A binder for this site on the C-type lysozyme inhibitor domain-containing protein of Methylobacterium must cover strands and loops crowded with both acidic and basic side chains. Burying such groups strips them of water, a cost that hydrogen bonds, salt bridges and packing have to repay.

Target sequence: MCAALAQQPARAQETAQPFTLACVNTGGKTIYFSIDLPARRWALMKANGALDSKPQAVAAESSDIIKLKNPGGYFNIDRKTGAMELIKGETRRVDRIPCAKHETHLPIPADVPAANKF

Starting antibody Fv: VH: EVQLVESGGGLVQPGGSLRLSCAASGFTISKDPMNWVRQAPGKGLEWVGEIDDTSGLVTTHYAESVKGRFTISRDDSKNSLYLQMNSLKTEDTAVYYCARRRIVDAEGYTGPPENDPWGQGTTVTVSS VL: DIVMTQTPLSLSVTPGQPASISCKSSQSLVLFDGTNALNWVLQKPGQSPQRLIYEVSNRYSGVPDRFSGSGSGTDFTLKISRVEAEDVGVYYCMQWYDNPTFGQGTKLEIK

Folding the sequences together gives this model.
């Protein structure tokens, strides 16, 4: 993973391919975020590739920031540093956790329903 | 002292438009997510929507019941939050409150979050 | 939308006695970090809503310690150990797992 990042930064402006971030929370547990910017979707994944959350919307993106709508708030990803800010709930503290591009992409299953389309 | 004051409510016919204001004092609204919540007469609370700029990338989210008809905005120079309501329906009749969702960086601070007040509300009546 | 169901919808309590309010969600409110996205709000008569409890069991600043919350997943409880006259009002549970939704409210009265 780290060696692969030297060749291709995970910047949305240069690629539309889906990718997975491996993020280590404050308890030392790795959490996998599957992100598909063209489809405007993301989900939590288990290491074995199974869904760990319902797919949710990518709220916004720029060359520097990916903003994920999450249960309880937002995950704000700094594309340059790999840091993720967790914005939780009403009047909650912001946590910052490190993320790196995971070597193996864990794709969101294409047939999992998102929110109602109509 | 933190204060939120809603204004701009009134009587309007179905299909009409109205703009609500929420003037903030004692804090700068550009730093924190801001919400609108409403309460129909004799009913419970209903979240209306949120504006959030914590990432430097502005996003808004709305309850399904108002999506496409209501727009939340901020004017940082006036320290004010706005709710533009279009295509009003009788079920939009309610007292409208604004509220801050305060974002606190936990580094160096471990106490409970401050209990910010809601505004006092402004009443919107939609009837023919 | 996540449906929040409160029981009872109305509660009449003698001063000094305990009160208990149940809140059930139509789905789990457990976030990725193990916390639950469930708050409690009070609206006293003629007043704006005020915050009581965040993340199930944590009191906001200024909330008396006679208020306590518990539960996880889909089942949550607010307790008042000794009801006082100023506790009269409507209590709402609120989830913020997704777009926020409130329970129907529980009206607390003194008898």
């Amino acid at each position: 993973m780290c060696a692969a990042l030297a060749q291709q930064p995970a910047r949305a402006q240069e690629t539309a391919q889906p990718f997975t971030l491996a993020c280590v929370n404050t308890g030392g547990k790795t959490i996998y975020f599957s992100i598909d910017l063209p489809a405007r979707r993301w989900a939590l994944m288990k290491a074995n590739g199974a869904l760990d959350s319902k797919p949710q919307a990518v709220a916004a993106e720029s060359s520097d920031i990916i903003k994920l709508k999450n249960p309880g708030g937002y995950f704000n990803i700094d594309r340059k540093t790999g840091a993720m800010e967790l914005i939780k709930g009403e009047t909650r503290r912001v946590d910052r956790i490190p993320c790196a591009k995971h070597e193996t992409h864990l794709p969101i299953p294409a047939d999992v329903p998102a929110a109602n389309k109509f | 002292e933190v204060q939120l004051v809603e204004s701009g409510g009134g009587l309007v016919q179905p299909g009409g438009s109205l703009r609500l204001s929420c003037a903030a004092s004692g804090f700068t609204i550009s730093k924190d997510p801001m919400n609108w919540v409403r309460q129909a007469p004799g009913k419970g609370l209903e979240w209306v929507g949120e504006i959030d700029d914590t990432s430097g990338l502005v996003t808004t989210h709305y309850a399904e019941s108002v999506k496409g008809r209501f727009t939340i905005s901020r004017d940082d120079s006036k320290n004010s939050l706005y709710l533009q309501m279009n295509s009003l329906k009788t079920e939009d009749t309610a007292v409208y409150y604004c509220a801050r969702r305060r974002i606190v960086d936990a580094e160096g601070y471990t106490g409970p979050p401050e209990n910010d007040p809601w505004g006092q509300g402004t009443t919107v009546t939609v009837s023919s | 939308d996540i449906v929040m169901t409160q029981t009872p919808l109305s509660l009449s309590v003698t001063p000094g006695q305990p009160a208990s309010i149940s809140c059930k969600s139509s789905q789990s409110l457990v976030l990725f970090d193990g916390t639950n996205a469930l708050n409690w709000v009070l609206q006293k008569p003629g007043q704006s809503p005020q915050r009581l409890i965040y993340e199930v069991s944590n009191r906001y600043s200024g909330v008396p310690d006679r208020f306590s919350g518990s539960g996880s997943g889909t089942d949550f409880t607010l307790k008042i150990s000794r009801v006082e006259a100023e506790d009269v009002g409507v209590y709402y549970c609120m989830q913020w797992y997704d777009n926020p939704t409130f329970g129907q409210g529980t009206k607390l009265e003194i008898k």

All structures and binding outcomes here come from calculation rather than experiment. Numbering is sequential along each chain, and each mutant is compared with its parent, the best design so far.

## Mutant 1

Heavy-chain Ser55→Tyr changes a CDR-H2 residue lying against target Lys67 and Asn76. Light-chain Trp96→Phe changes a CDR-L3 residue touching target Gly72, Lys88 and Gly89. Predicted binding is about the same, and the parent stays. The tyrosine trades target Lys67 for a hydrogen bond to Glu85, while the phenylalanine keeps only Gly89, so gains and losses may cancel.

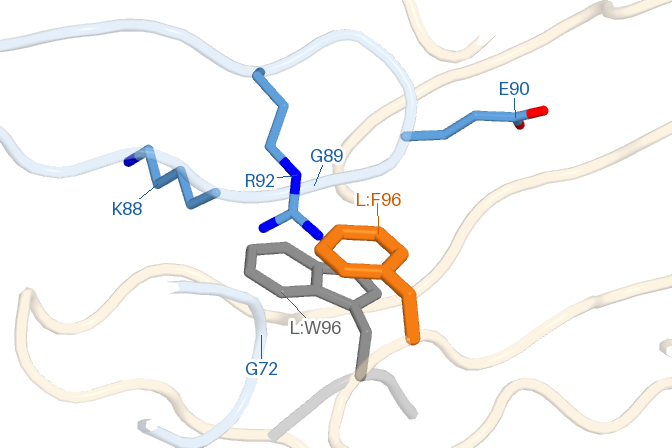
Light-chain Trp96→Phe, with the old side chain gray, the new one orange, and target residues including Gly72, Lys88 and Gly89 blue. Throughout, dashed lines are the polar contacts of just the one model drawn; the text goes by what most predictions agree on, which may be fewer bonds.

## Mutant 2

Heavy-chain Arg101→Lys (CDR-H3) accompanies light-chain Asp33→Pro (CDR-L1). The arginine hydrogen-bonds to the target Gly89 backbone, and the aspartate forms a salt bridge with target Lys88. The calculation strongly disfavors the pair. No reliable complex emerges, so loss of these polar contacts is only a plausible cause.

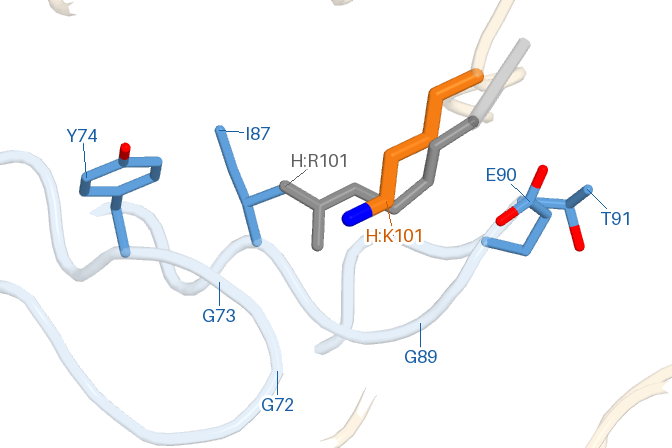
Heavy-chain Arg101→Lys near target Gly72, Gly89 and Glu90.

## Mutant 3

Heavy-chain Thr59→Tyr replaces a CDR-H2 residue hydrogen-bonded to target Lys67 and Tyr74, while heavy-chain Tyr109→Glu alters a CDR-H3 position without lasting target contact. The mutant is predicted to bind better and becomes the parent. The new ring rests against target Ala59, Lys67 and Tyr74 without those hydrogen bonds. Broader packing may help, though the glutamate could contribute indirectly.

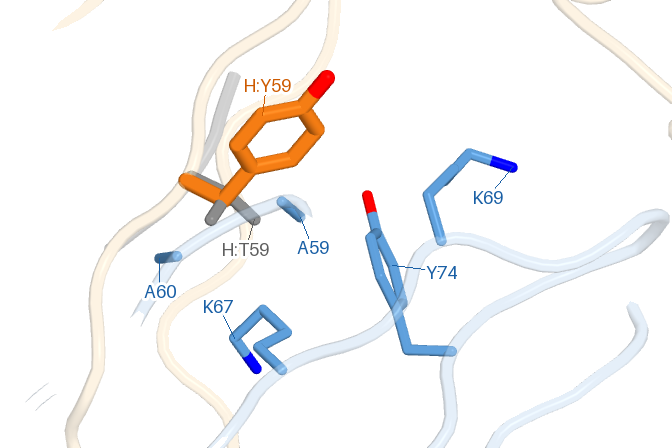
Heavy-chain Thr59→Tyr beside target Ala59, Lys67 and Tyr74.

## Mutant 4

The heavy-chain substitutions are Asp52→Arg (CDR-H2) and Ala106→Met (CDR-H3). The aspartate pairs with target Lys67, and the alanine touches target Arg93 and shares a backbone hydrogen bond with Val94. Predicted binding is far worse. The binding geometry is uncertain, but an arginine facing a lysine would probably turn attraction into repulsion.

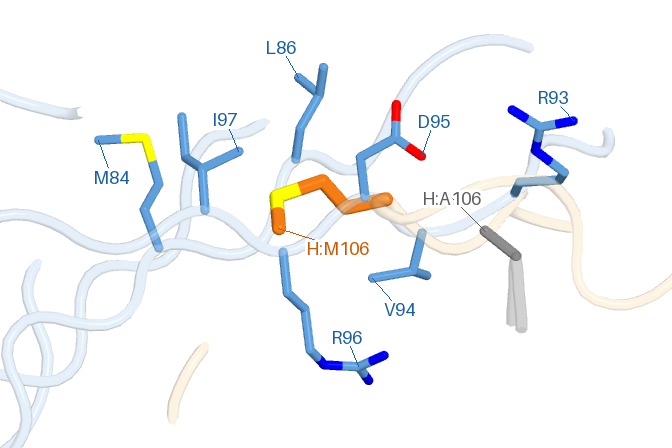
Heavy-chain Ala106→Met, overlaid on the parent's pose, near target Arg93, Val94 and Arg96.

## Mutant 5

Heavy-chain Asp52→Gly changes the same partner of target Lys67, and light-chain Leu31→Tyr changes a CDR-L1 residue touching target Pro71 and Lys88. This mutant is heavily disfavored by the calculation and cannot be placed with confidence. The missing carboxylate, the bulkier ring or both may be responsible.

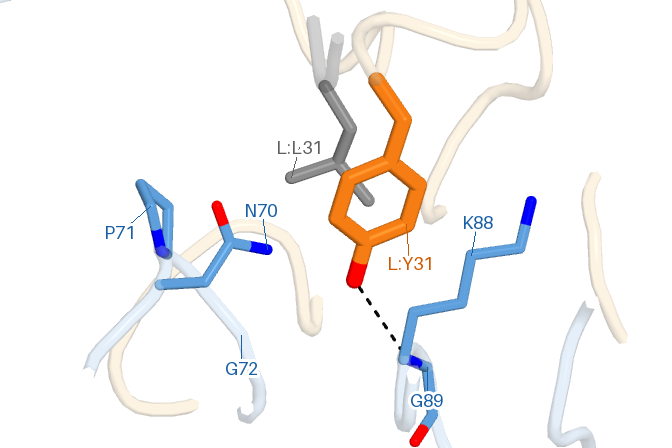
Light-chain Leu31→Tyr near target Pro71, Gly72 and Lys88.

## Mutant 6

Light-chain Asp33→Trp replaces the partner of target Lys88, and light-chain Tyr97→Phe alters a CDR-L3 residue contacting target Pro71 and Gly72. The pair is predicted to bind worse. The phenylalanine preserves its predecessor's contacts, whereas the tryptophan lies against target Leu86 and Lys88, suggesting that packing does not repay the lost salt bridge.

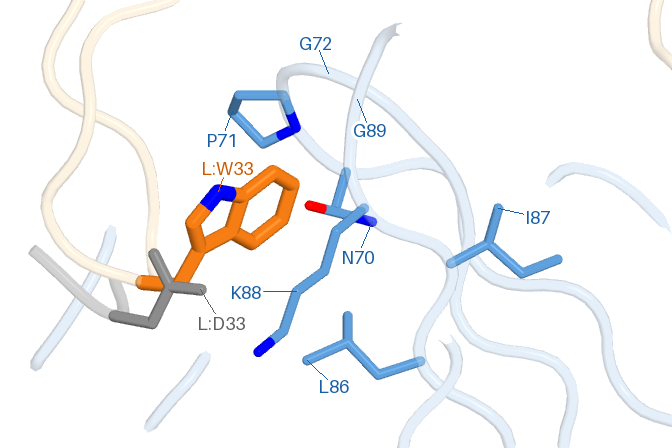
Light-chain Asp33→Trp beside target Leu86 and Lys88.

## Mutant 7

Heavy-chain Arg101→Gly comes with light-chain Leu31→Phe. In this parent, the arginine hydrogen-bonds to the target Gly72 backbone and touches Gly89 and Glu90, while the leucine meets target Pro71 and Lys88. Much worse binding is predicted, with no dependable pose. Removing the arginine may leave a gap between two target loops, and the ring may fit poorly.

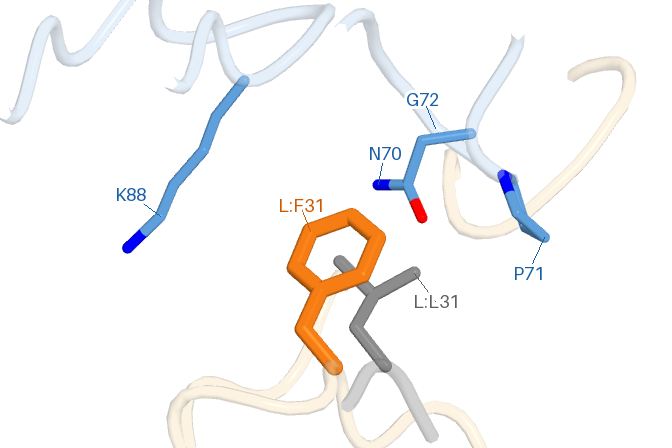
Light-chain Leu31→Phe near target Pro71 and Lys88.

## Mutant 8

Heavy-chain Glu50→Asp shortens a CDR-H2 side chain hydrogen-bonded to target Tyr74, and light-chain Asp33→Leu makes the partner of target Lys88 nonpolar. The calculation disfavors this mutant by a wide margin and gives no trustworthy complex. All three replacements of light-chain Asp33 accompany a decline, which points to its charge, although none is tested alone.

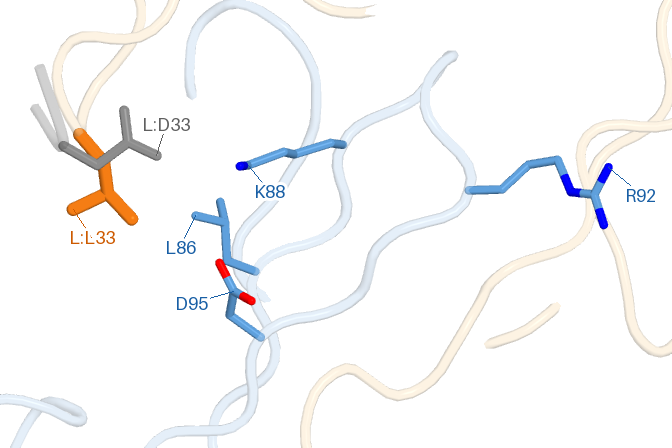
Light-chain Asp33→Leu with target Leu86, Lys88 and Arg92.

## Mutant 9

Heavy-chain Ser55→Lys replaces a residue now touching target Ile65 and Asn76. Heavy-chain Glu107→Arg reverses a CDR-H3 charge that has no steady target partner. The calculation favors the pair, and both are carried forward. The lysine keeps the Ile65 contact and forms a salt bridge with target Asp78. That bridge seems the likelier benefit, since the arginine sits near the like-charged target Arg96.

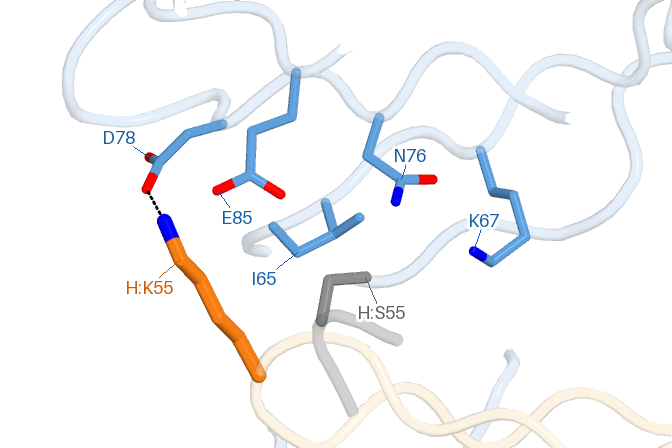
Heavy-chain Ser55→Lys among target Ile65, Asn76 and Asp78.

## Mutant 10

Heavy-chain Asp105→Thr alters the CDR-H3 salt-bridge partner of target Arg96, and light-chain Tyr97→Ala removes the ring resting on target Pro71. Binding is predicted to be worse. The threonine only grazes target Arg93 and Val94, and the alanine retains just the backbone hydrogen bond to target Gly72. Either loss could account for the decline.

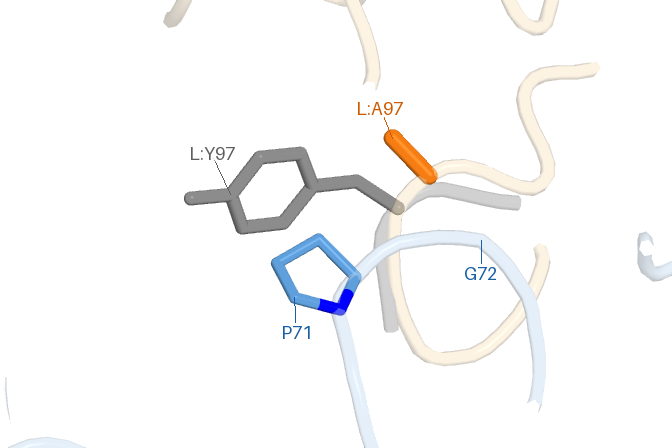
Light-chain Tyr97→Ala beside target Pro71 and Gly72.

## Mutant 11

Heavy-chain Asp52→Tyr replaces the acid paired with target Lys67, while light-chain Tyr60→Gln changes a CDR-L2 residue hydrogen-bonded to target Glu90. The mutant is disfavored by the calculation. The new tyrosine touches target Lys67 and Tyr74 and hydrogen-bonds to Asn76, but the glutamine makes no lasting contact. The added interactions apparently fall short of the two polar links removed.

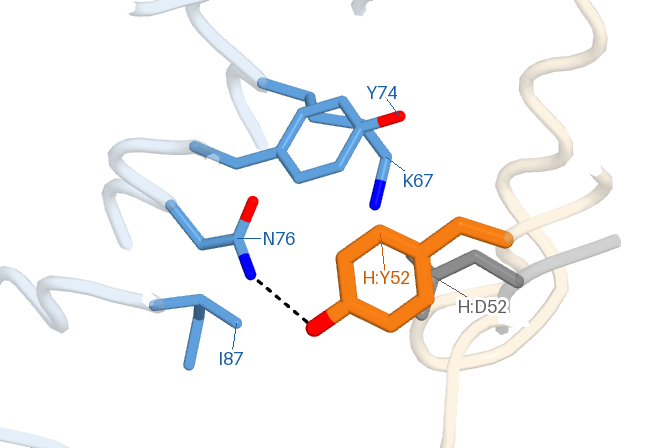
Heavy-chain Asp52→Tyr among target Lys67, Tyr74 and Asn76.

## Mutant 12

Heavy-chain Thr54→Tyr changes a CDR-H2 residue that touches target Ile65 and hydrogen-bonds to Lys67 and Asn76. Light-chain Pro100→Lys changes a CDR-L3 residue lacking steady contact. Predicted to bind better, this mutant becomes the parent. The tyrosine lies across target Ile65 and Asn76 and hydrogen-bonds to Glu85, while the lysine takes over from light-chain Arg51 in pairing with target Glu90. Engaging either acid may explain the gain.

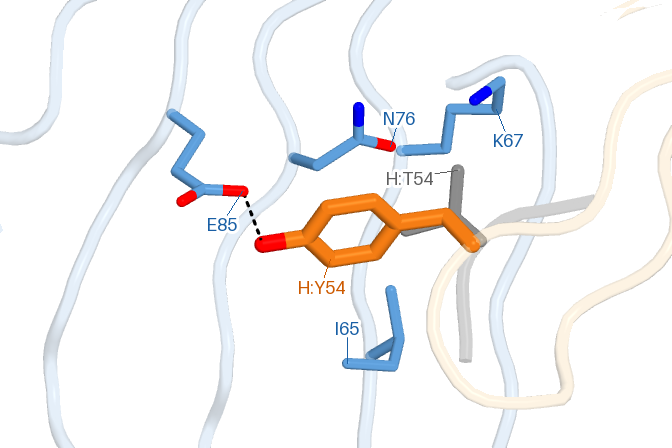
Heavy-chain Thr54→Tyr among target Ile65, Asn76 and Glu85.

## Mutant 13

Heavy-chain Leu57→Asn (CDR-H2) joins light-chain Trp96→Gln. The leucine covers target Ala60, Glu61 and Ile65, and the tryptophan spans target Gly72 and Lys88 through Glu90. The calculation disfavors the combination. The asparagine hydrogen-bonds to target Ser62 and the glutamine to target Glu90, but both pack less widely, which probably outweighs the new bonds.

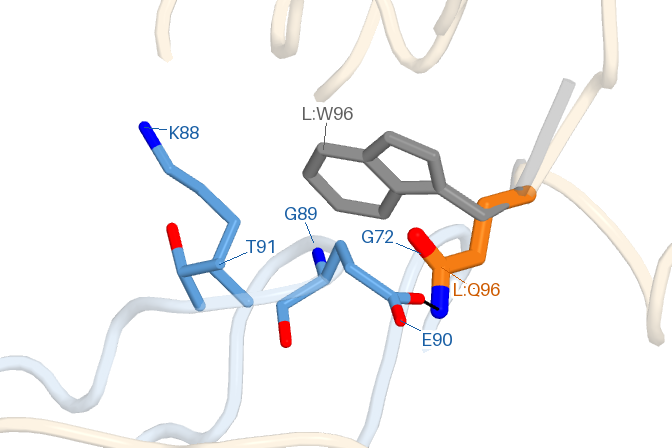
Light-chain Trp96→Gln near target Gly72, Gly89 and Glu90.

## Mutant 14

Heavy-chain Tyr59→Thr removes the ring lying on target Ala59, Lys67 and Tyr74. Heavy-chain Ile103→Val trims a CDR-H3 residue that brushes target Thr91, Arg92 and Val94. Predicted binding is essentially unchanged, and the parent is kept. The threonine regains its hydrogen bonds to target Lys67 and Tyr74, and the valine meets target Ile87, perhaps together offsetting the ring's loss.

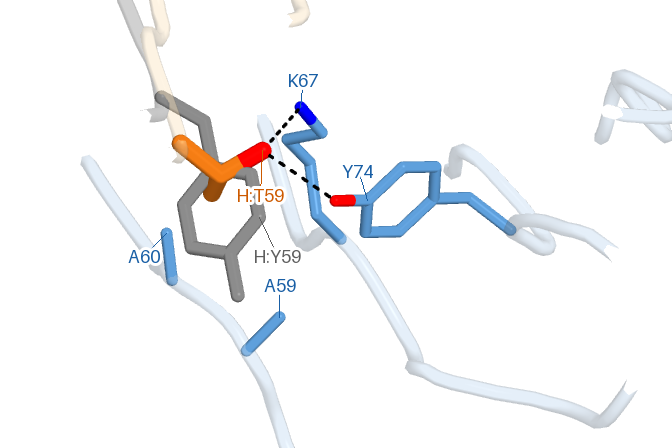
Heavy-chain Tyr59→Thr beside target Ala59, Lys67 and Tyr74.

## What the predictions favor

Mutant 12 is the best design overall and is predicted to bind far better than the start, with moderate confidence in its modelled interface. It carries heavy-chain Thr54→Tyr, Ser55→Lys, Thr59→Tyr, Glu107→Arg and Tyr109→Glu, plus light-chain Pro100→Lys.

Final sequences: VH: EVQLVESGGGLVQPGGSLRLSCAASGFTISKDPMNWVRQAPGKGLEWVGEIDDYKGLVYTHYAESVKGRFTISRDDSKNSLYLQMNSLKTEDTAVYYCARRRIVDARGETGPPENDPWGQGTTVTVSS VL: DIVMTQTPLSLSVTPGQPASISCKSSQSLVLFDGTNALNWVLQKPGQSPQRLIYEVSNRYSGVPDRFSGSGSGTDFTLKISRVEAEDVGVYYCMQWYDNKTFGQGTKLEIK

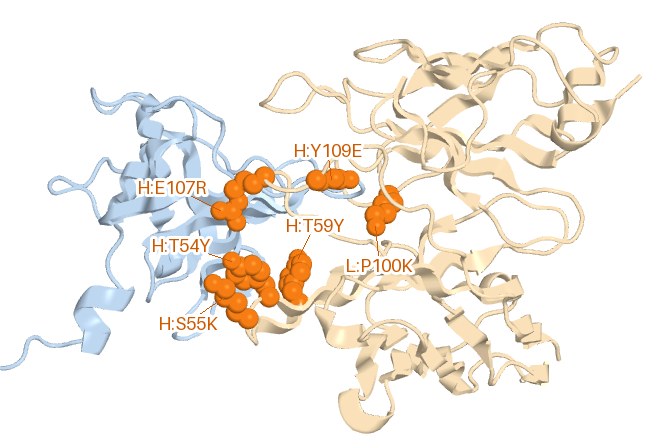
The final complex, with the target pale blue, the binder pale orange, and side chains that differ from the start as orange spheres.

Because the substitutions come in pairs, each position's preference is an inference. The predictions chiefly favor matching charges locally: acids at heavy-chain 52 and light-chain 33 for target Lys67 and Lys88, and lysines at heavy-chain 55 and light-chain 100 for target Asp78 and Glu90. Heavy-chain Arg101 bonds to target loop backbone, while heavy-chain Val104 and Ala106 make backbone hydrogen bonds along target Arg92 to Val94.

Around these polar links, the predictions favor broad packing from heavy-chain Tyr54 and Leu57 over target Ile65, and from light-chain Leu31 and aromatic residues at light-chain 96 and 97 over the target's Pro71 and Gly89 loops. Heavy-chain 59 appears to accept tyrosine or threonine. The changes to avoid are replacing either of the two aspartates or heavy-chain Arg101, putting a ring at light-chain 31, and exchanging large packing residues for smaller polar ones.